The starting design was a 93-residue minibinder set against an archaeal HEAT repeat domain-containing protein. Its first helix lay across a largely helical target surface, with hydrophobic contacts along the middle and salt bridges at the margins, while its second helix touched the neighbouring loops. All structures and changes in binding described here were predicted by computation, not observed in experiments.

Target sequence: MDSSTQKIDFNNAIKNLFHGELMERVAAAKQLGALKDGRATNLLIKALKSENDGIVVNRIIEALGDIKNAKATIPITEFLKIETQKPEEEQDKARIFLIIESLMKIGDKRALAHLGILLNSCHSDIQKLTEEAFECIDPNWKDNIKNVV

Starting binder: SEEELERILRALVEVDAEFYFGRLGGWQARLARETGEKDLREVAREMRALLPAIARRIERELRRHYPDAGPLIHRVVQEVLRESYRAFAASLQ

Structure prediction before any mutation:
């Protein structure tokens, strides 16, 4: 394993994440997630807060879920809040599913307070994925449900 | 070059199409298989019904980056989403 190549790949991905063209930013987020390198977490969160393109945002959220660092939990929940505040017909269900999946991969119980609203979603698929996330993050969630809502 | 721009646009739309059909479509198909509450033809119809909204969202985002390429963006989005939907629907058989 060539550590010099890994450092160059990491540094190039970070450069592209902030300074690349659209496709380069997409590829950088995917590459950083595939590396599963926790050193990228703070930089991905910074990019998440400044990125205006939904294609890139989705890849950053996915990468943060794959890295599984609890520091990403609250930044990701801000995007859930943005979606759930929209009228239902304007919400991006695919992003909501991505957010739930990424929060479930991270496994941080702090996500549960933010996921609670989705337990009563009018969409049965969102309800079921949210119940799966609660089960994964806190298997005793049904005993604690009044503390989540 | 226009040919290079079309290749870039196709790659970007394919990333989004995989997000919608690979992730959203995949989750809905998994739930249909596990619960039996919907058959897979119903899942395919629901994803088909979402195509106009998905297309509008993708086109809006790409036009911010390529404001002079509207007709090309529209054509590429329609082609890629139609192809991706057909592949997704075939995968459910």
């Amino acid at each position: 394993m060539d550590s010099s190549t890994q450092k160059i790949d990491f540094n190039n991905a970070i450069k592209n994440l902030f300074h690349g063209e659209l496709m380069e930013r997409v590829a950088a987020a995917k590459q950083l997630g595939a590396l599963k390198d926790g050193r990228a977490t703070n930089l991905l969160i910074k990019a998440l807060k400044s990125e205006n393109d939904g294609i890139v945002v989705n890849r950053i959220i996915e990468a943060l879920g794959d890295i599984k660092n609890a520091k990403a939990t609250i930044p990701i929940t801000e995007f859930l809040k943005i979606e759930t505040q929209k009228p239902e017909e304007e919400q991006d269900k695919a992003r909501i599913f991505l957010i739930i999946e990424s929060l479930m991969k991270i496994g941080d119980k702090r996500a549960l307070a933010h996921l609670g609203i989705l337990l009563n979603s009018c969409h049965s698929d969102i309800q079921k994925l949210t119940e799966e996330a609660f089960e994964c993050i806190d298997p005793n969630w049904k005993d604690n449900i009044k503390n989540v809502v | 070059s226009e040919e290079e721009l079309e290749r870039i646009l196709r790659a970007l739309v394919e990333v989004d199409a995989e997000f919608y059909f690979g992730r959203l479509g995949g989750w809905q198909a998994r739930l249909a298989r596990e619960t039996g509450e919907k058959d897979l033809r119903e899942v395919a119809r629901e994803m088909r019904a979402l195509l106009p909204a998905i297309a509008r969202r993708i086109e809006r985002e790409l036009r911010r980056h390529y404001p002079d390429a509207g007709p090309l963006i529209h054509r590429v989005v329609q082609e890629v989403l139609r192809e991706s939907y057909r592949a997704f629907a075939a995968s459910l058989q």

On helix 1, binder A11, L12 and V15 covered target L22, M23 and V26, while F19, Y20, L24 and W27 covered target A94, F97 and L98. Binder R23 paired with target E62 and E101. This design was the first reference, and each mutant was built on and compared with the reference of the time.

## Mutant 1

A11E with R64H was predicted to destabilize the complex. Position 11 still lay against target M23, but the helix 2 histidine lost arginine's salt bridge to target D53. Either that loss or a charge beside methionine may have been costly.

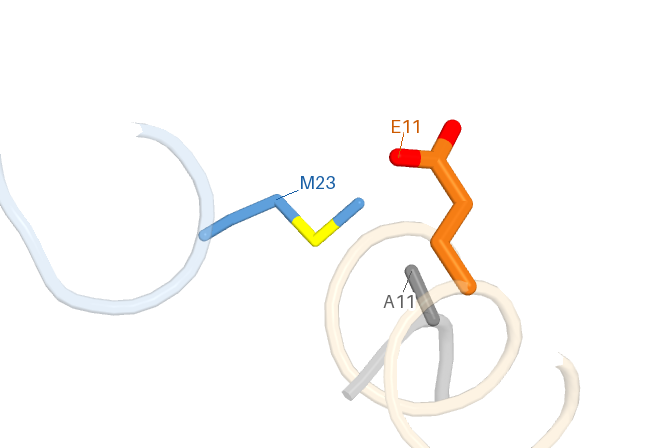
A11E beside target M23, with the old side chain gray, the new one orange and target residues blue. These views use one predicted model apiece and draw its polar contacts as dashes; the text counts only contacts that most of the models share.

## Mutant 2

W27R with R64E greatly underperformed in silico, and no reliable bound arrangement emerged. In the reference, W27 had rested on target F97 and R64 had paired with target D53. Losing an aromatic contact and placing an acid near an acid were both plausible liabilities.

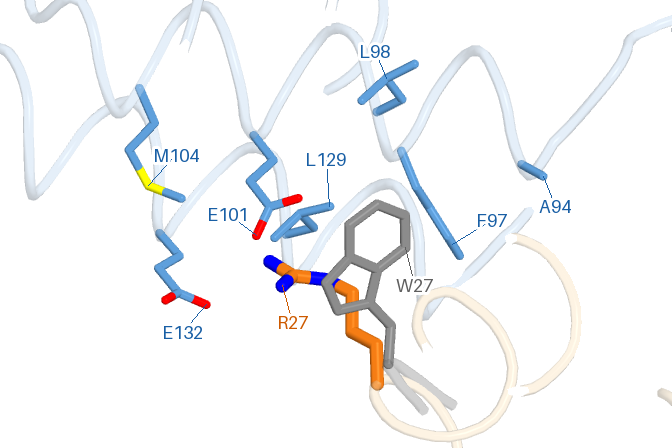
W27R, overlaid on the earlier pose, with target F97, L129 and E132.

## Mutant 3

Pairing W27R with H65R was predicted to diminish binding sharply. H65, on helix 2, had touched target L22 and hydrogen-bonded to D53. Again the binder could not be placed with confidence, which cast suspicion on the shared W27R without isolating it.

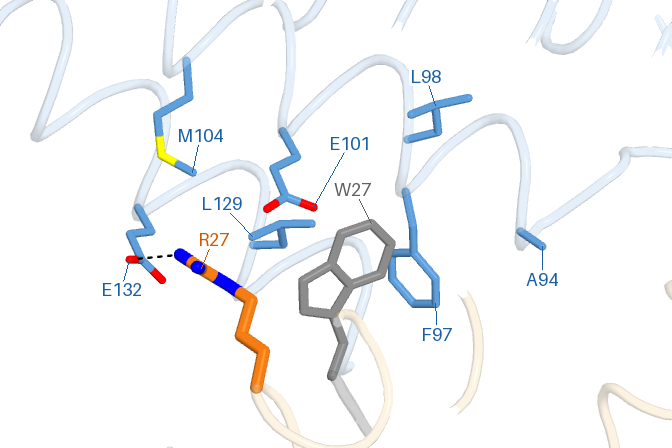
W27R among target F97, L98, L129 and E132.

## Mutant 4

V15Y with L31W left predicted binding essentially unchanged. Tyrosine kept valine's contact with target V26 and added a hydrogen bond, involving backbone, with R59. Tryptophan retained leucine's contact with target K128 but not D125. Both helix 1 sites seemed to accommodate rings, yet neither replacement was kept.

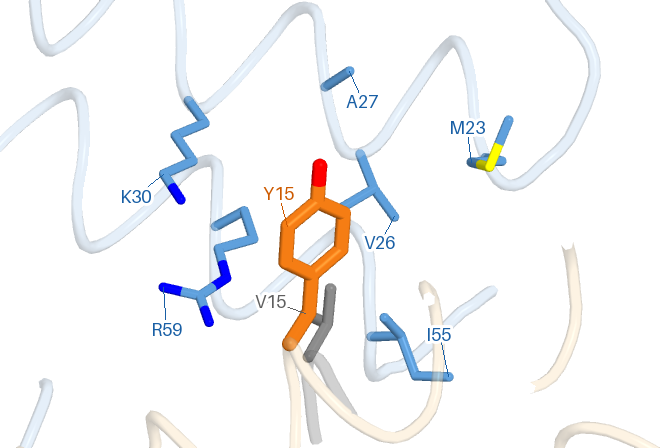
V15Y near target V26, K30 and R59.

## Mutant 5

R30H with Y66R was predicted to destabilize the complex severely, leaving its geometry uncertain. R30, on helix 1, had formed a salt bridge with target E132, which the shorter, mostly neutral histidine would struggle to reproduce. The loop residue Y66 had only grazed target L22.

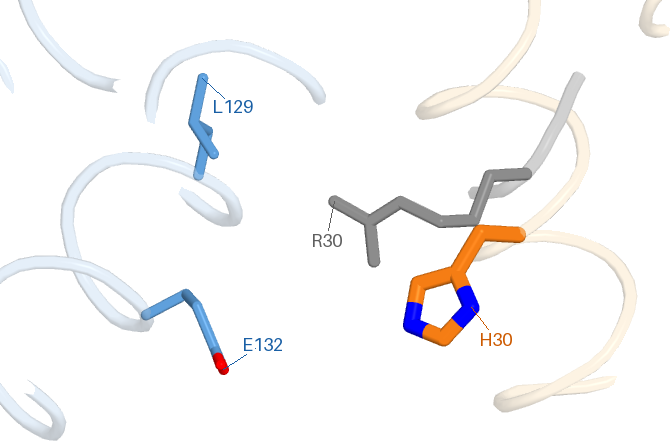
R30H with target L129 and E132.

## Mutant 6

In silico, R64I with Y66D underperformed by a wide margin. The salt bridge to target D53 disappeared, and neither new residue made a lasting contact. Both replacements of Y66 had accompanied large losses, so the tyrosine may have mattered beyond its faint contact, perhaps by supporting the binder's fold.

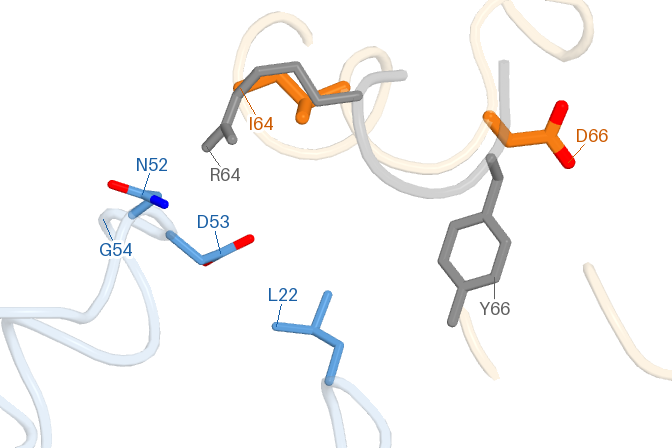
R64I and Y66D near target L22 and D53.

## Mutant 7

E37K with E61N performed on a par with the reference in silico. Binder loop position 37 exchanged a salt bridge with target K128 for a like-charge encounter. On helix 2, asparagine removed the repulsion from target D53 and hydrogen-bonded to it and to the G54 backbone. A loss and a gain may have cancelled, and the reference stood.

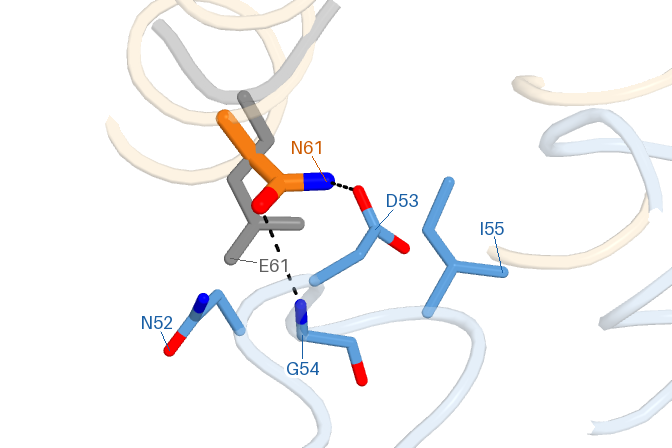
E61N beside target D53 and G54.

## Mutant 8

L24W with H65S was predicted to boost binding. Leucine had touched target A94 and F97, and the broader indole also reached K93. Serine gave up histidine's contacts with target D53 but stayed against L22. Elsewhere, binder F19 gained target F97 and D16 paired with target R59. Fuller hydrophobic coverage was a plausible explanation, although the replacements were not tested separately. Both were carried into the new reference.

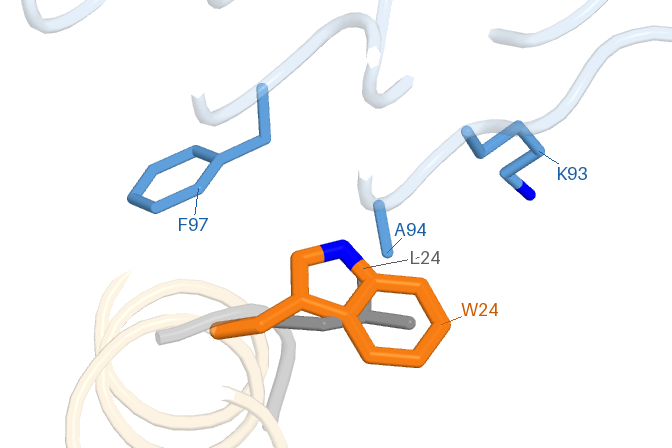
L24W against target K93, A94 and F97.

## Mutant 9

A11P with L12W underperformed the new reference in silico. Proline, which tends to disrupt helices, lost alanine's contact with target M23. Tryptophan kept target M23 and V26 but traded L22 for A27, while binder V15 and D16 lost packing contacts. Either distortion or excess bulk could have unseated this stretch of helix 1.

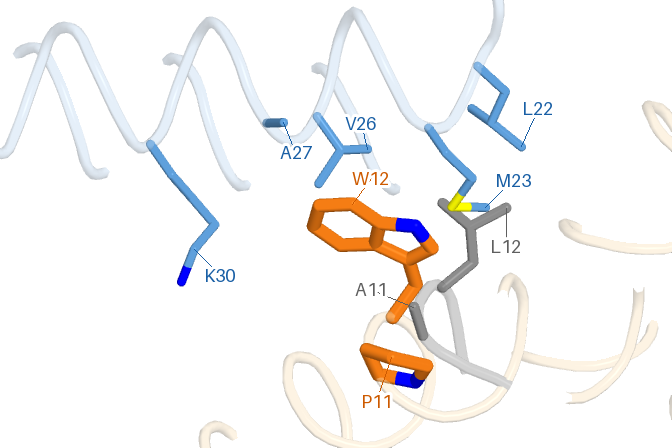
L12W and A11P near target L22, M23, V26 and A27.

## Mutant 10

A large drop in predicted binding followed I8Y with L31K. Position 8, early in helix 1, shifted from brushing target M23 to brushing E21. Lysine formed a salt bridge with target E132 but abandoned leucine's packing against D125 and K128. Since tryptophan had been tolerated at 31, nonpolar surface may have mattered more there than an ion pair.

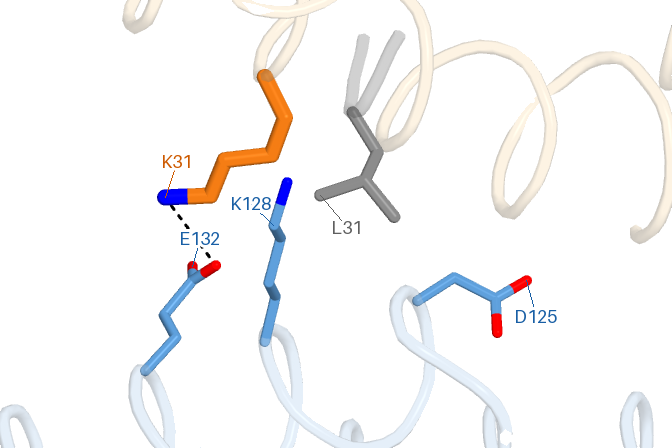
L31K with target D125, K128 and E132.

## Mutant 11

E37R with R64H was predicted to diminish binding. Glutamate's salt bridge to target K128 and hydrogen bond to S124 vanished, and histidine made no persistent contact. R64 had only skimmed target N52 in this reference, so the charge reversal was the more visible loss, though E37K had been tolerated alongside E61N.

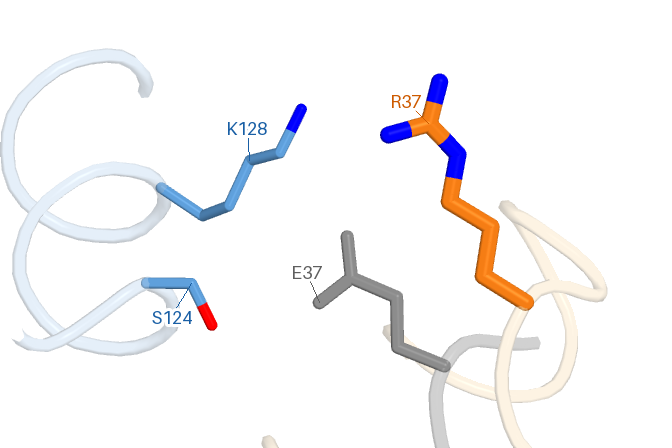
E37R near target S124 and K128.

## Mutant 12

Combining E37R with S65K was predicted to destabilize the complex markedly. Arginine again forfeited the pairing with target K128 and scarcely reached S124. Lysine kept the contact with target L22 and even gained a salt bridge to E21, so its contacts did not explain the larger loss. With H65R, the result hinted that long cationic side chains suited position 65 poorly.

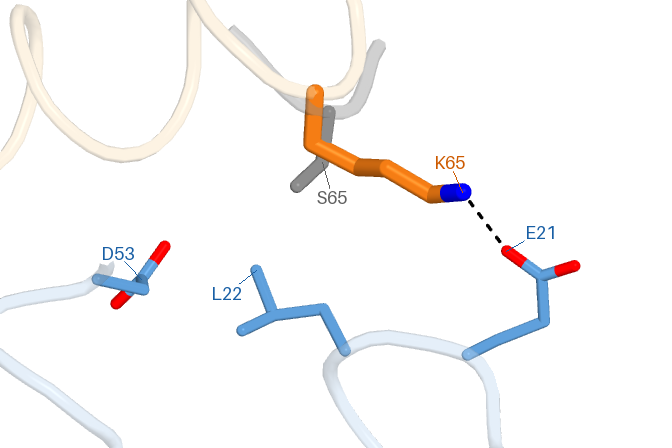
S65K beside target E21, L22 and D53.

## Mutant 13

D16F with E61K fell far below the reference in silico. On helix 1, aspartate had touched target I55 and paired with R59, whereas phenylalanine held neither. Lysine left target G54 and exchanged repulsion from D53 for repulsion from R95. Position 61 apparently lay within reach of both charges, which could favor a neutral residue.

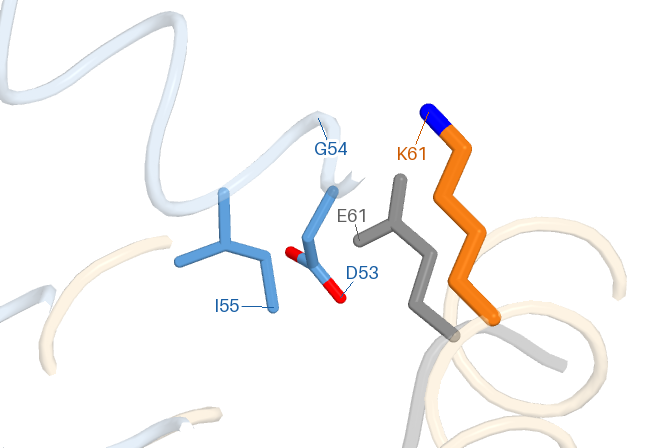
E61K near target D53, G54 and I55.

## Mutant 14

R23K with R57E was predicted to diminish binding greatly. Lysine preserved the salt bridges to target E62 and E101, but lost packing against E62 and approached K105 instead of R59. On helix 2, a glancing contact with target D92 became an encounter between acids. That repulsion may have contributed, as may the loss of arginine's broad guanidinium group.

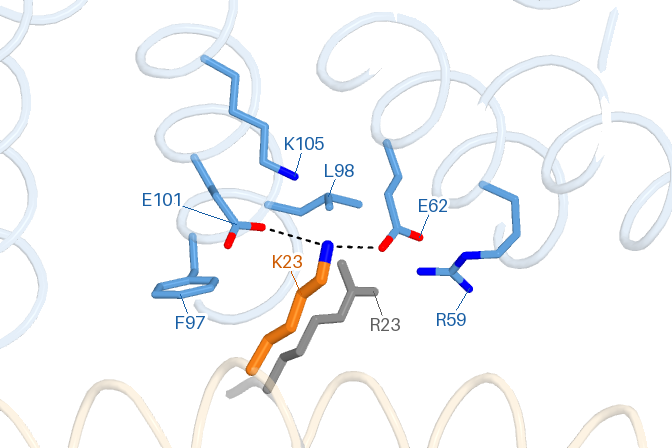
R23K among target R59, E62, E101 and K105.

## Mutant 15

Predicted binding hardly moved with E18D and L31W. Neither acid at helix 1 position 18 engaged the target steadily. Tryptophan kept leucine's contacts with target D125 and K128 and added S124, while binder W27 gained a hydrogen bond to target E132. These additions brought no clear benefit, and the reference was retained.

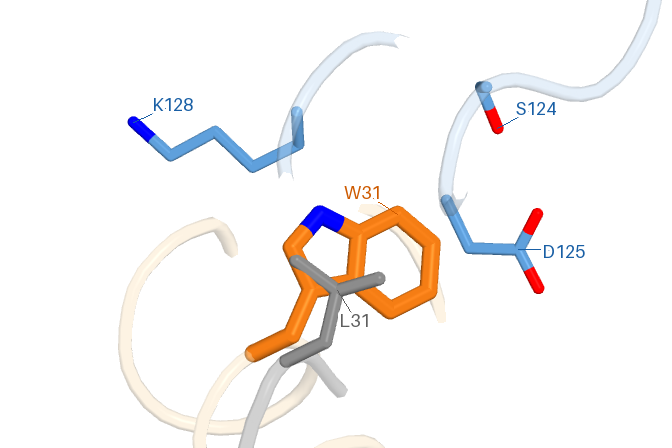
L31W against target S124, D125 and K128.

## Mutant 16

R23M with R64S was predicted to destabilize the complex. Methionine reached target L98 but surrendered the salt bridges to E62 and E101, and serine lost arginine's slight touch on N52. Binder D16 also lost its pairing with target R59. Hydrophobic contact seemed a poor substitute for a cation beside these acids.

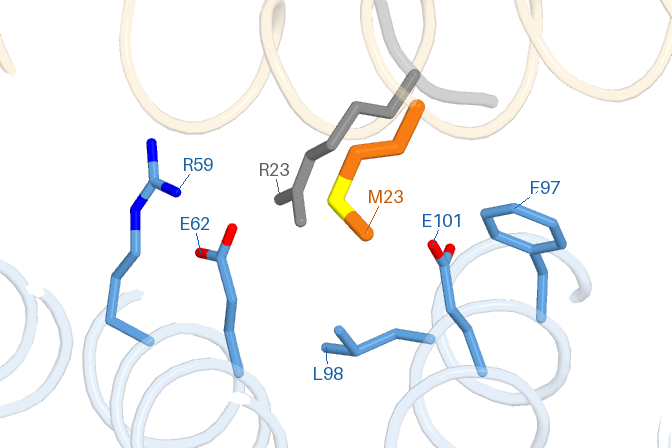
R23M with target E62, L98 and E101.

## Mutant 17

I8A with L12V outperformed the reference in silico. Alanine settled against target M23, which isoleucine had only brushed. Valine kept leucine's contacts with target L22, M23 and V26 and added I55, while binder V15 reached target K30. Smaller side chains may have let helix 1 sit closer, consistent with the losses in mutants bearing aromatics at these positions. Both replacements were kept.

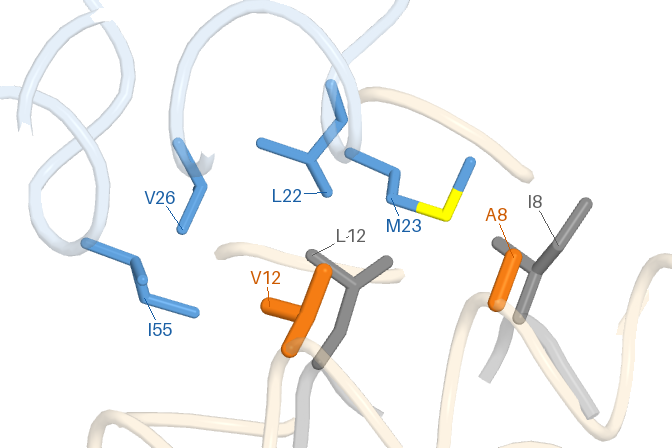
L12V and I8A against target L22, M23, V26 and I55.

## The resulting design

The best design carried I8A, L12V, L24W and H65S. It greatly outperformed the starting design in silico, and its interface was modelled with confidence.

Final binder: SEEELERALRAVVEVDAEFYFGRWGGWQARLARETGEKDLREVAREMRALLPAIARRIERELRRSYPDAGPLIHRVVQEVLRESYRAFAASLQ

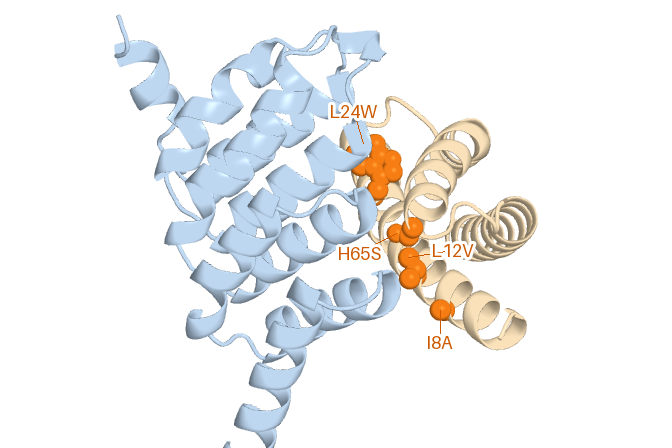
The final complex, with the target pale blue, the binder pale orange and side chains differing from the start as orange spheres.

Because replacements came in pairs, preferences at single positions remained inferences. The predictions favored a helix spanning two hydrophobic patches. Small nonpolar residues at binder positions 8 and 12 suited the patch around target L22, M23 and V26, while aromatic F19, Y20, W24 and W27 covered the patch around target A94 and F97. Positions 15 and 31 accepted aliphatic or aromatic side chains.

Around these patches, the predictions favored complementary charges: binder R23 with target E62 and E101, D16 with target R59, R30 with target E132, R57 with target D92 and, less decisively, E37 with target K128. They also favored a small residue at 65 and retaining R64 and Y66. They disfavored proline at 11, aromatic bulk at 8 or 12, an acid at 57, and long cationic side chains at 27, 31, 61 or 65, even where these offered a new salt bridge.